# Mutating a minibinder against a restriction endonuclease

The target was a restriction endonuclease from the Terrabacteria group.

Target sequence: MKGDQFEHFLAGLMRAKGYDVELTPYVGDYGADLVLKERGKKIVVQAKRYQSSVGVKAVQEIIPAMNVYGADEAWVVTNSYFTKQALTLAKANRVKMVDRPLLKKWVQSVQSK

Starting binder sequence: DEEEEEEDIEELEELKEDFIYFIDLLVDTLKDISAGDIERKRRIISFFLRTFREIIRDAIDVIKRLLKQ

Predicted complex (target, then binder):
């Protein structure tokens, strides 16, 4: 299914970490797959599942999404790794990059219910 | 029709890849957890189980569509 499973997985993970999560109905329309909210802060997220590496395009796509959704932060999340060029662009634009090691740490920290 | 069938088969391929993807992530994550930390392993497995149930549910829905053709 269209890559929706990783987005649903990530939504569940972020909800377990205490965020309010909305999946965007227009996946890819404005460059964001999820919108997270926590204590008045809004975060736009692009989810890049199973790929060999995630390049600058993902970073380029999430930056304007921040303005469209009026977000305070922008994240790109992957189960893979980022190219050096993507990390450089993200740092210049204050985009948070979550790679497989960090994603695993998030999963490991899921609280008991 | 034949075009709908091809789309359904393509959807099953994607669900198969998703299942493999999440199994890989689950296994890799559990390898990082110490052998004695049973409660953390249980929480992680339980969290992944929700995703596996969704994938299986979606696959069953596609299979039902194929049977109606």
């Amino acid at each position: 299914m269209k890559g929706d499973q990783f987005e649903h997985f990530l939504a569940g993970l972020m909800r377990a970490k205490g965020y309010d999560v909305e999946l965007t109905p227009y996946v890819g329309d404005y460059g964001a797959d999820l919108v997270l909210k926590e204590r008045g802060k809004k975060i736009v997220v692009q989810a890049k599942r199973y790929q060999s590496s995630v390049g600058v395009k993902a970073v380029q796509e999430i930056i304007p999404a921040m303005n469209v959704y009026g977000a305070d932060e922008a994240w790109v999340v992957t189960n893979s790794y980022f190219t050096k060029q993507a990390l450089t662009l993200a740092k210049a634009n204050r985009v948070k990059m979550v790679d497989r090691p960090l994603l695993k740490k998030w999963v490991q920290s899921v609280q008991s219910k | 029709d034949e075009e709908e069938e091809e789309e359904d088969i393509e959807e099953l391929e994607e669900l198969k890849e998703d299942f493999i993807y999440f199994i890989d992530l689950l296994v890799d994550t559990l390898k990082d957890i110490s052998a004695g930390d049973i409660e953390r392993k249980r929480r992680i497995i339980s969290f992944f189980l929700r995703t596996f149930r969704e994938i299986i549910r979606d696959a069953i829905d596609v299979i039902k569509r194929l049977l109606k053709q």

All structures and outcomes here were predicted by computer, and none was tested experimentally.

## Glu11 to Lys, Glu14 to Ala

These mutations in the binder's first helix left computed binding about the same. Glu14 had rested against the target's Met1 and hydrogen-bonded to its backbone, while Glu11 had only grazed it. Neither replacement held a steady contact, suggesting that the Met1 interaction was dispensable. The starting design remained the incumbent, the best so far.

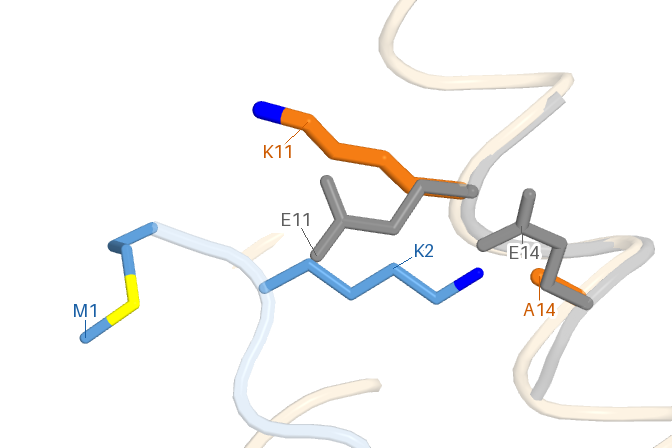
Glu11 to Lys and Glu14 to Ala near target Met1 and Lys2, with old side chains gray, new ones orange and target residues blue. Only one of the repeated predictions is pictured each time, with dashes for its possible hydrogen bonds; the text goes by what most predictions agree on, which may be fewer bonds.

## Glu11 to Asp, Glu14 to Val

With aspartate and valine at the same positions, computed binding again held level. Asp11 formed a salt bridge with the target's Lys2, while Val14 gave up the hydrogen bond to Met1. The mutant was not kept.

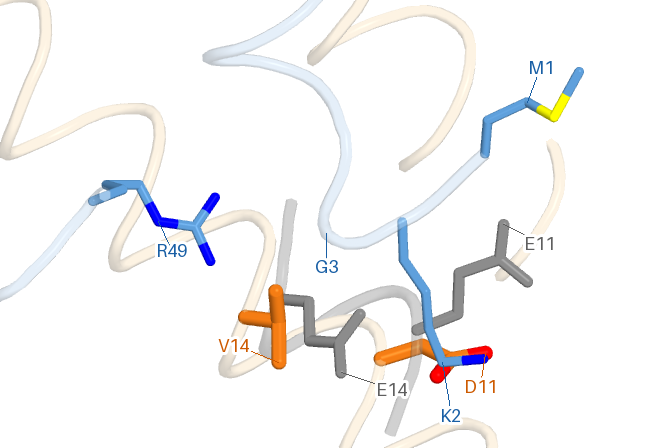
Glu11 to Asp and Glu14 to Val near target Met1, Lys2, Gly3 and Arg49.

## Asp18 to Gln, Tyr21 to Arg

Computed binding went up with this first-helix pair, and the mutant became the incumbent. Gln18 traded a salt bridge with the target's Arg49 for packing against it, and hydrogen-bonded to Gln5. Tyr21 had lain against target Phe6 and Asn79, whereas Arg21 hydrogen-bonded to the backbone of Tyr50 and Asn79. Long hydrogen-bond donors may have suited this polar patch, though neither mutation was tested alone.

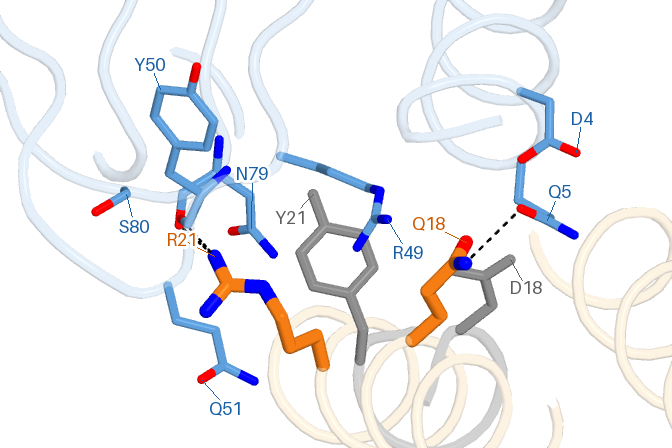
Asp18 to Gln and Tyr21 to Arg with target Gln5, Arg49, Tyr50, Gln51 and Asn79.

## Glu17 to Thr, Asp28 to Asn, Arg43 to Asn

Removing these three charges sent computed binding sharply down. Neutral Asn28 could not keep the salt bridges to the target's Arg100 and Lys104. In the binder's second helix, the shorter Asn43 lost the hydrogen bond to the backbone of target Val110. Thr17 gained packing on target Tyr50, apparently too little to compensate.

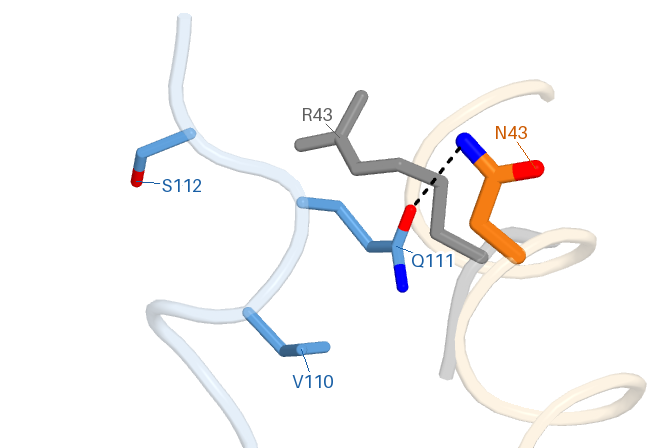
Arg43 to Asn beside target Val110, Gln111 and Ser112.

## Gln18 to Ile, Phe47 to Tyr

Computed binding fell steeply, and the mutant could not be placed reliably on the target. Isoleucine cannot make the side-chain hydrogen bond that Gln18 had made to target Gln5. Tyrosine added a hydroxyl where Phe47 had met the target's nonpolar Phe9, Gly12 and Leu13. Either change could have been responsible.

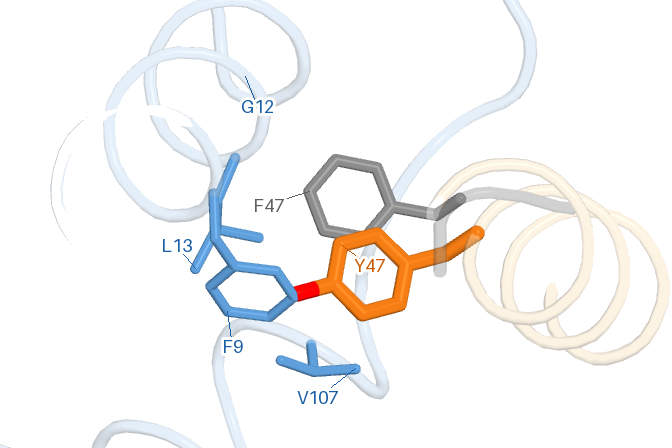
Phe47 to Tyr, laid onto the incumbent's pose, with target Phe9, Gly12, Leu13 and Val107.

## Gln18 to Leu, Arg21 to Lys, Ile55 to Val

For this mutant, computed binding went down. Leu18 and Val55 both packed against the target's Gln5, but the hydrogen bond from position 18 was gone. Lys21 kept arginine's charge without its hydrogen bonds to the target backbone. The lost polar contacts were a plausible cause.

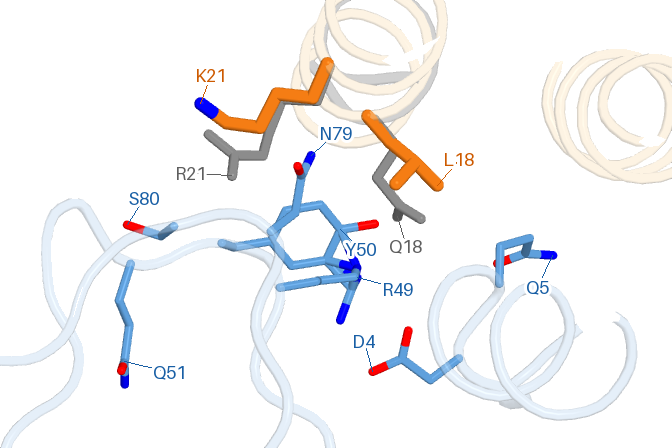
Gln18 to Leu and Arg21 to Lys among target Gln5, Arg49, Tyr50 and Asn79.

## Phe48 to Tyr, Ile55 to Val

These second-helix mutations drove computed binding far down and left no trustworthy model of the complex. Phe48 had sat against the target's Phe9 and Val107, where burying a hydroxyl would probably be costly. Ile55 had only brushed target Gln5, making the tyrosine the likelier, though unproven, cause.

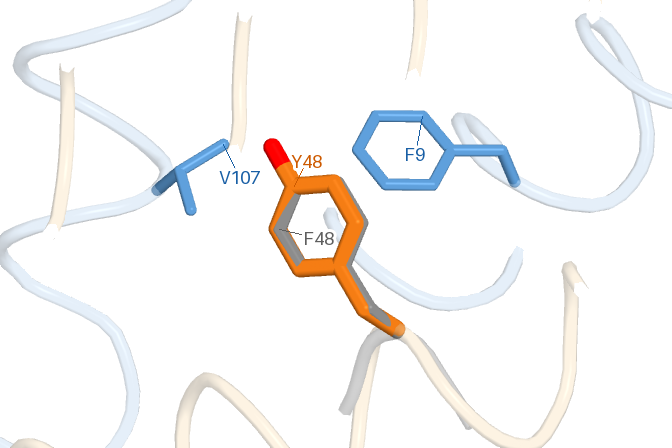
Phe48 to Tyr with target Phe9 and Val107.

## Glu14 to Asp, Glu54 to Asn

Replacing these glutamates with shorter residues raised computed binding, and both mutations were carried forward. Glu14 had no steady partner in the incumbent, but Asp14 formed a salt bridge with the target's Arg49. Glu54 had only skimmed target His8, whereas Asn54 lay against Gln5 and hydrogen-bonded to it. Either new pairing could have supplied the gain.

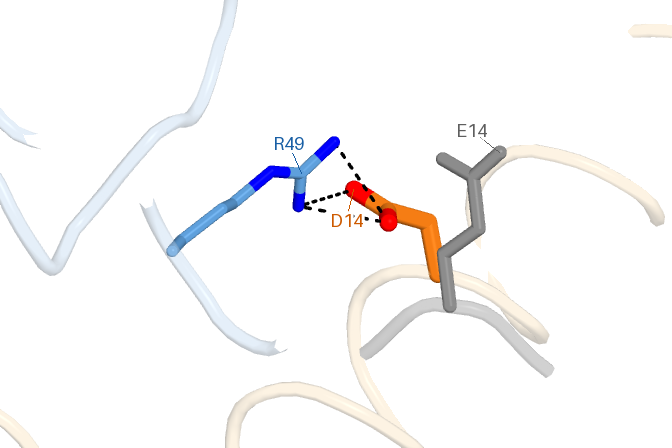
Glu14 to Asp beside target Arg49.

## Arg43 to Tyr, Arg57 to Met

Without these second-helix arginines, computed binding went down a long way, and the binder's placement became uncertain. Arg43 had hydrogen-bonded to the backbone of target Val110 and leaned on Gln111, while Arg57 had scarcely reached target Gln5. Losing the former seemed the more probable explanation.

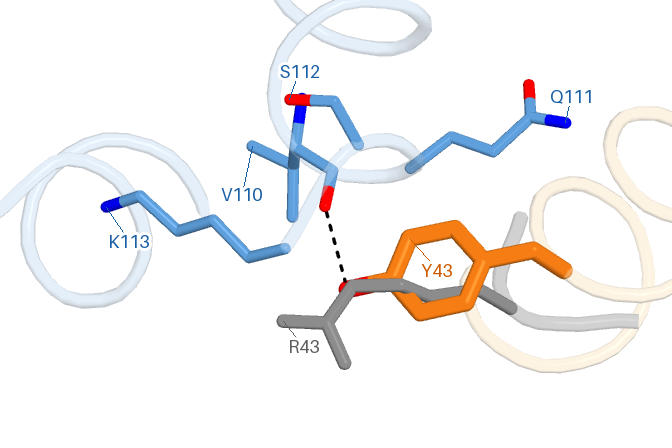
Arg43 to Tyr near target Val110, Gln111, Ser112 and Lys113.

## Gln18 to Lys, Thr29 to Tyr

A large drop in computed binding followed, with no dependable pose to inspect. In the incumbent, Gln18 hydrogen-bonded to the target backbone at Gly3 and Gln5, and a lysine there may have been repelled by the target's Arg49. Tyrosine may also have been too bulky where Thr29 had met target Val107 and Gln108.

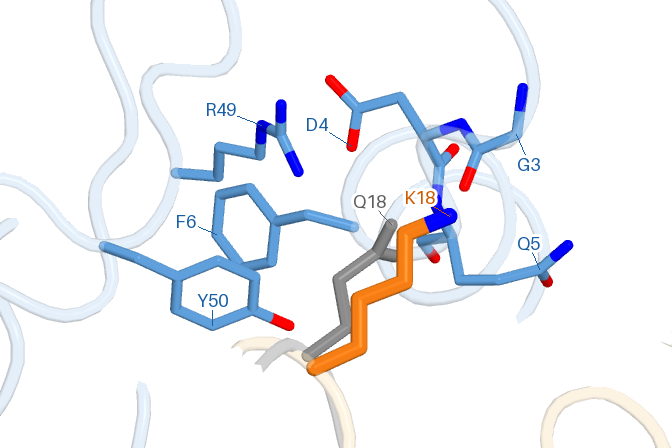
Gln18 to Lys, laid onto the incumbent's pose, with target Gly3, Gln5, Arg49 and Tyr50.

## Asp14 to Tyr, Phe47 to Val, Asp58 to Ser

Together these mutations lowered computed binding. Tyr14 replaced the salt bridge to target Arg49 with a hydrogen bond. Val47 still touched the target's Phe9 and Leu13 and gained Val110, but no longer covered Gly12, where the lack of a side chain may leave room for a ring. Position 58 stayed marginal.

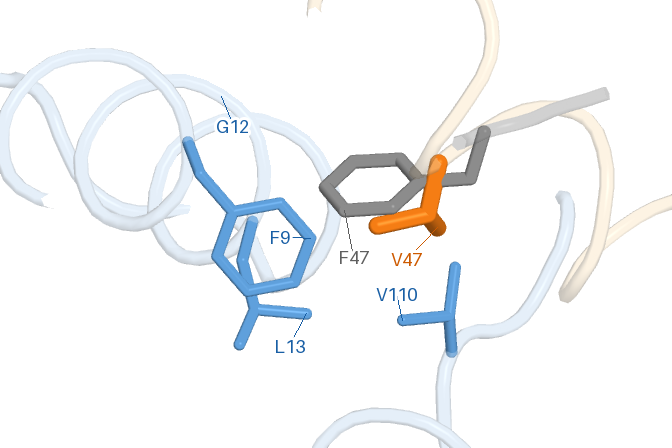
Phe47 to Val with target Phe9, Gly12, Leu13 and Val110.

## Arg43 to Asn, Arg50 to Ser, Asn54 to Tyr

Computed binding went down for this second-helix mutant. Asn43 lost the backbone hydrogen bond to target Val110, and Tyr54 exchanged a hydrogen bond to target Gln5 for packing on His8. Position 50 had no steady contact in either form, which pointed toward the lost hydrogen bonds.

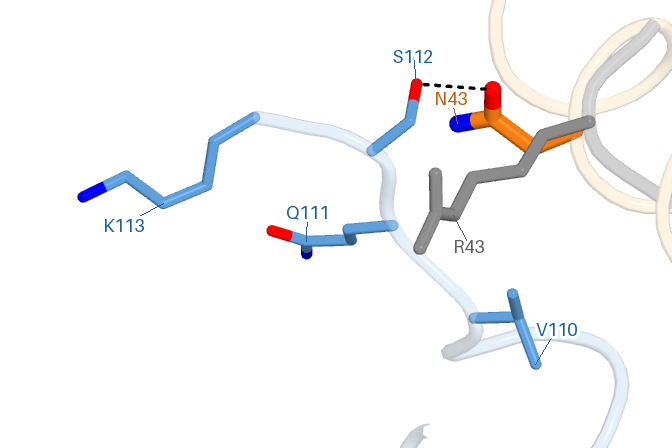
Arg43 to Asn near target Val110, Gln111, Ser112 and Lys113.

## Arg21 to Glu, Thr29 to Val, Thr51 to Tyr

Computed binding went up, making this mutant the incumbent. Arg21 had by then only rested on the target's Tyr50, whereas Glu21 formed a salt bridge with Arg49. Val29 packed against target Lys104 and Val107. Tyr51 reached the target's His8 and Phe9 from a position where threonine had made little contact. Charge pairing and fuller nonpolar packing may both have helped.

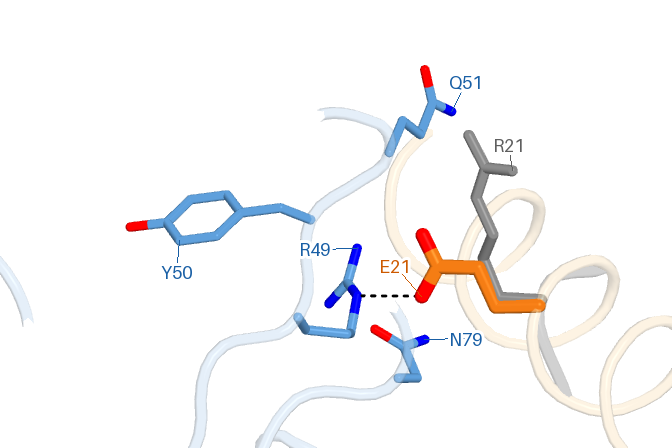
Arg21 to Glu with target Arg49, Tyr50, Gln51 and Asn79.

## Gln18 to Asp, Phe48 to Leu

This pair took computed binding far down. Asp18 formed a salt bridge with target Arg49, but sat near the like charge of target Asp4, and the binder's Glu21 lost its own bridge. Leu48 kept contact with target Phe9 but not Val107. Crowded negative charge and thinner packing were both plausible causes.

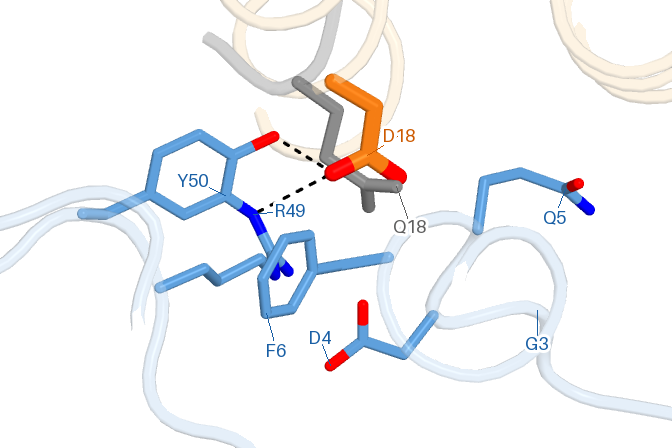
Gln18 to Asp among target Asp4, Gln5, Arg49 and Tyr50.

## Arg40 to Met, Lys64 to Asp

Computed binding hardly moved with these second-helix mutations, and the incumbent stayed. Position 40 only grazed the target's Gln108 with either side chain, and position 64 had no steady contact, so neither appeared to contribute much.

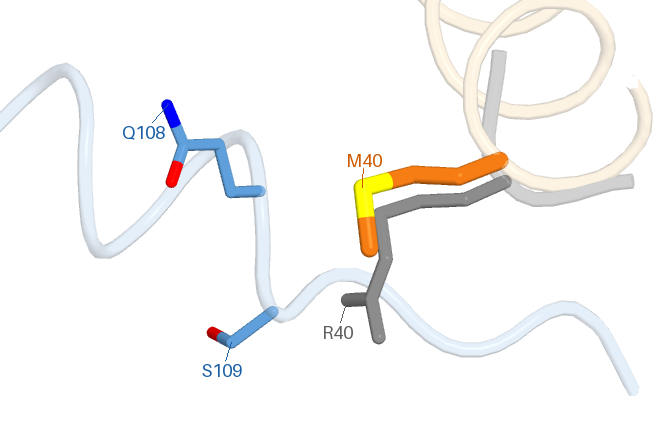
Arg40 to Met near target Gln108 and Ser109.

## Glu11 to Asp, Arg43 to Lys, Phe47 to His

Here computed binding fell heavily. Lys43 kept the positive charge but lost the hold on target Val110 and Gln111. The smaller, more polar His47 touched target Phe9 but not Gly12 or Leu13. Position 11 had no steady contact before or after, so the other mutations probably did the damage.

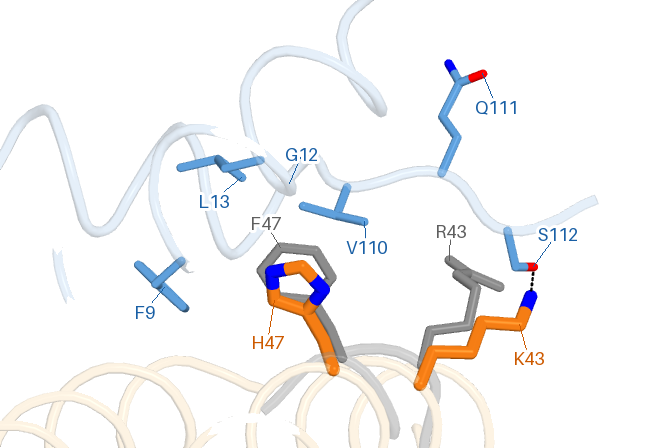
Arg43 to Lys and Phe47 to His with target Phe9, Gly12, Leu13, Val110 and Gln111.

## Arg40 to Met, Asp58 to Asn

This mutant left computed binding essentially unchanged and was not kept. Both positions stayed at the fringe, with Met40 brushing target Gln108 and Asn58 brushing target Gln5. The binder's Asp32 and Ile33 lost their contacts with Gln108 at no evident net cost.

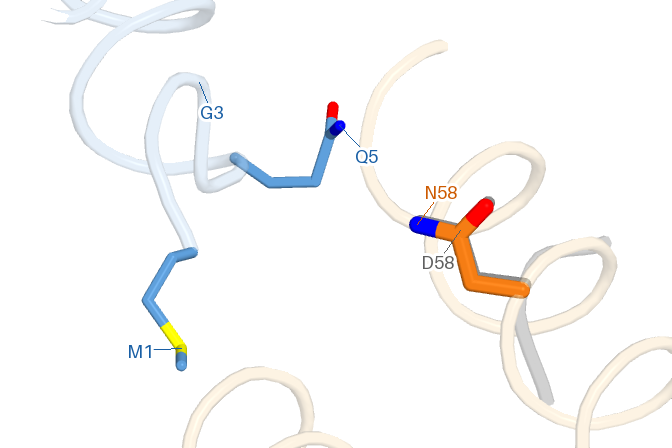
Asp58 to Asn near target Met1, Gly3 and Gln5.

## Glu17 to Tyr, Ile55 to Ser

Computed binding went down sharply. Tyr17 found no steady partner, and small, polar Ser55 lost isoleucine's packing on target Gln5. The binder's Phe22 and Asn54 also stopped packing on target Phe6 and Gln5, respectively. The patch may have loosened, though the contacts did not fully explain so large a fall.

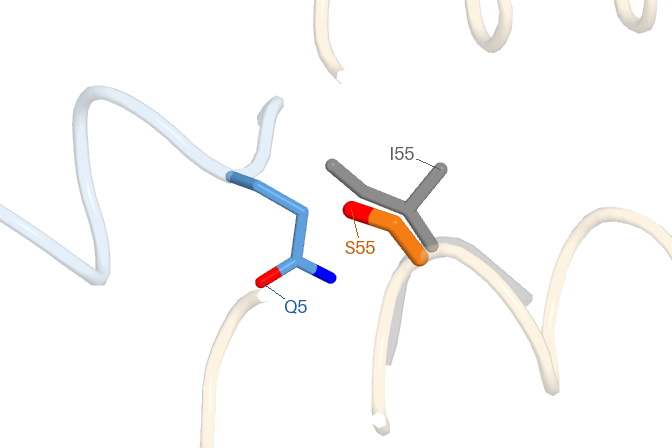
Ile55 to Ser beside target Gln5.

## Glu17 to Leu, Glu21 to Arg

These first-helix mutations brought computed binding down. Both new side chains lay against the target's Tyr50, but the salt bridge from Glu21 to Arg49 was gone. Removing two acids near that target arginine and adding a positive charge probably worsened the electrostatic match.

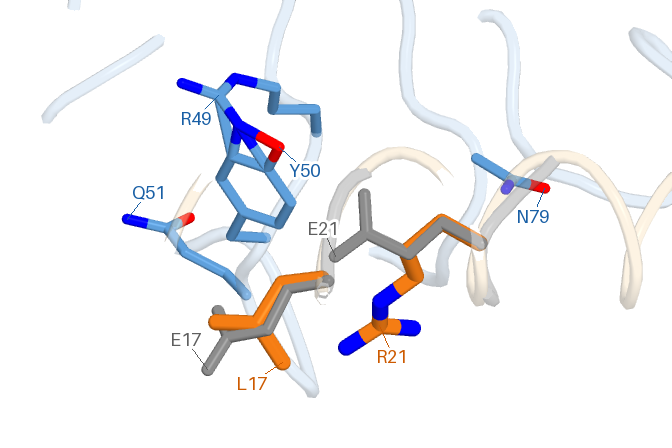
Glu17 to Leu and Glu21 to Arg with target Arg49, Tyr50, Gln51 and Asn79.

## The final design

The best design was the incumbent established by Arg21 to Glu, Thr29 to Val and Thr51 to Tyr. It also carried Asp14, Gln18 and Asn54 from earlier mutants. Its computed binding was far above that of the start, and its interface was predicted with confidence.

Final sequence: DEEEEEEDIEELEDLKEQFIEFIDLLVDVLKDISAGDIERKRRIISFFLRYFRNIIRDAIDVIKRLLKQ

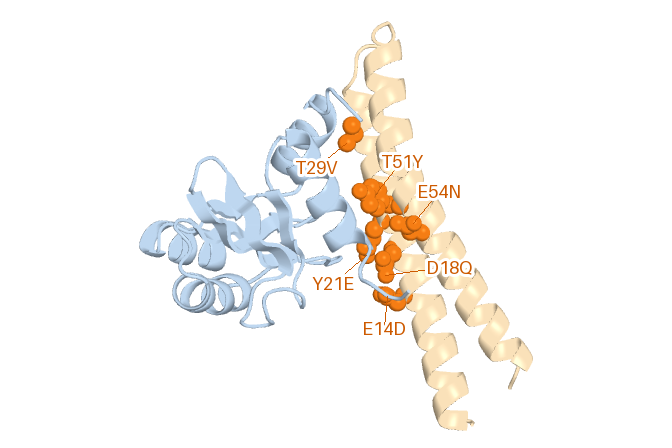
The final complex, with the target pale blue, the binder pale orange and side chains that differ from the start as orange spheres.

## What this target wants from a binder

The predictions favored a nonpolar core around the target's Phe9, built from binder Phe22, Leu25, Phe47, Phe48 and Tyr51. Val29 extended it over target Val107, and Ile55 packed on target Gln5. Every mutant that replaced Phe47 or Phe48 lost computed binding, even with tyrosine.

Around that core, the predictions favored binder acids facing target bases: Asp14 and Glu21 at Arg49, Asp28 at Arg100, and Asp32 at Lys104. They also favored the neutral amides Gln18 and Asn54 for hydrogen bonds to target Gln5, and Arg43 for reaching the backbone of target Val110.

The changes to avoid were shrinking the core residues or making them more polar, neutralizing Asp28, and replacing Gln18 or Arg43. Binder positions 11, 40, 58 and 64 appeared more tolerant. Because every mutant combined mutations, these preferences for individual positions remained inferences.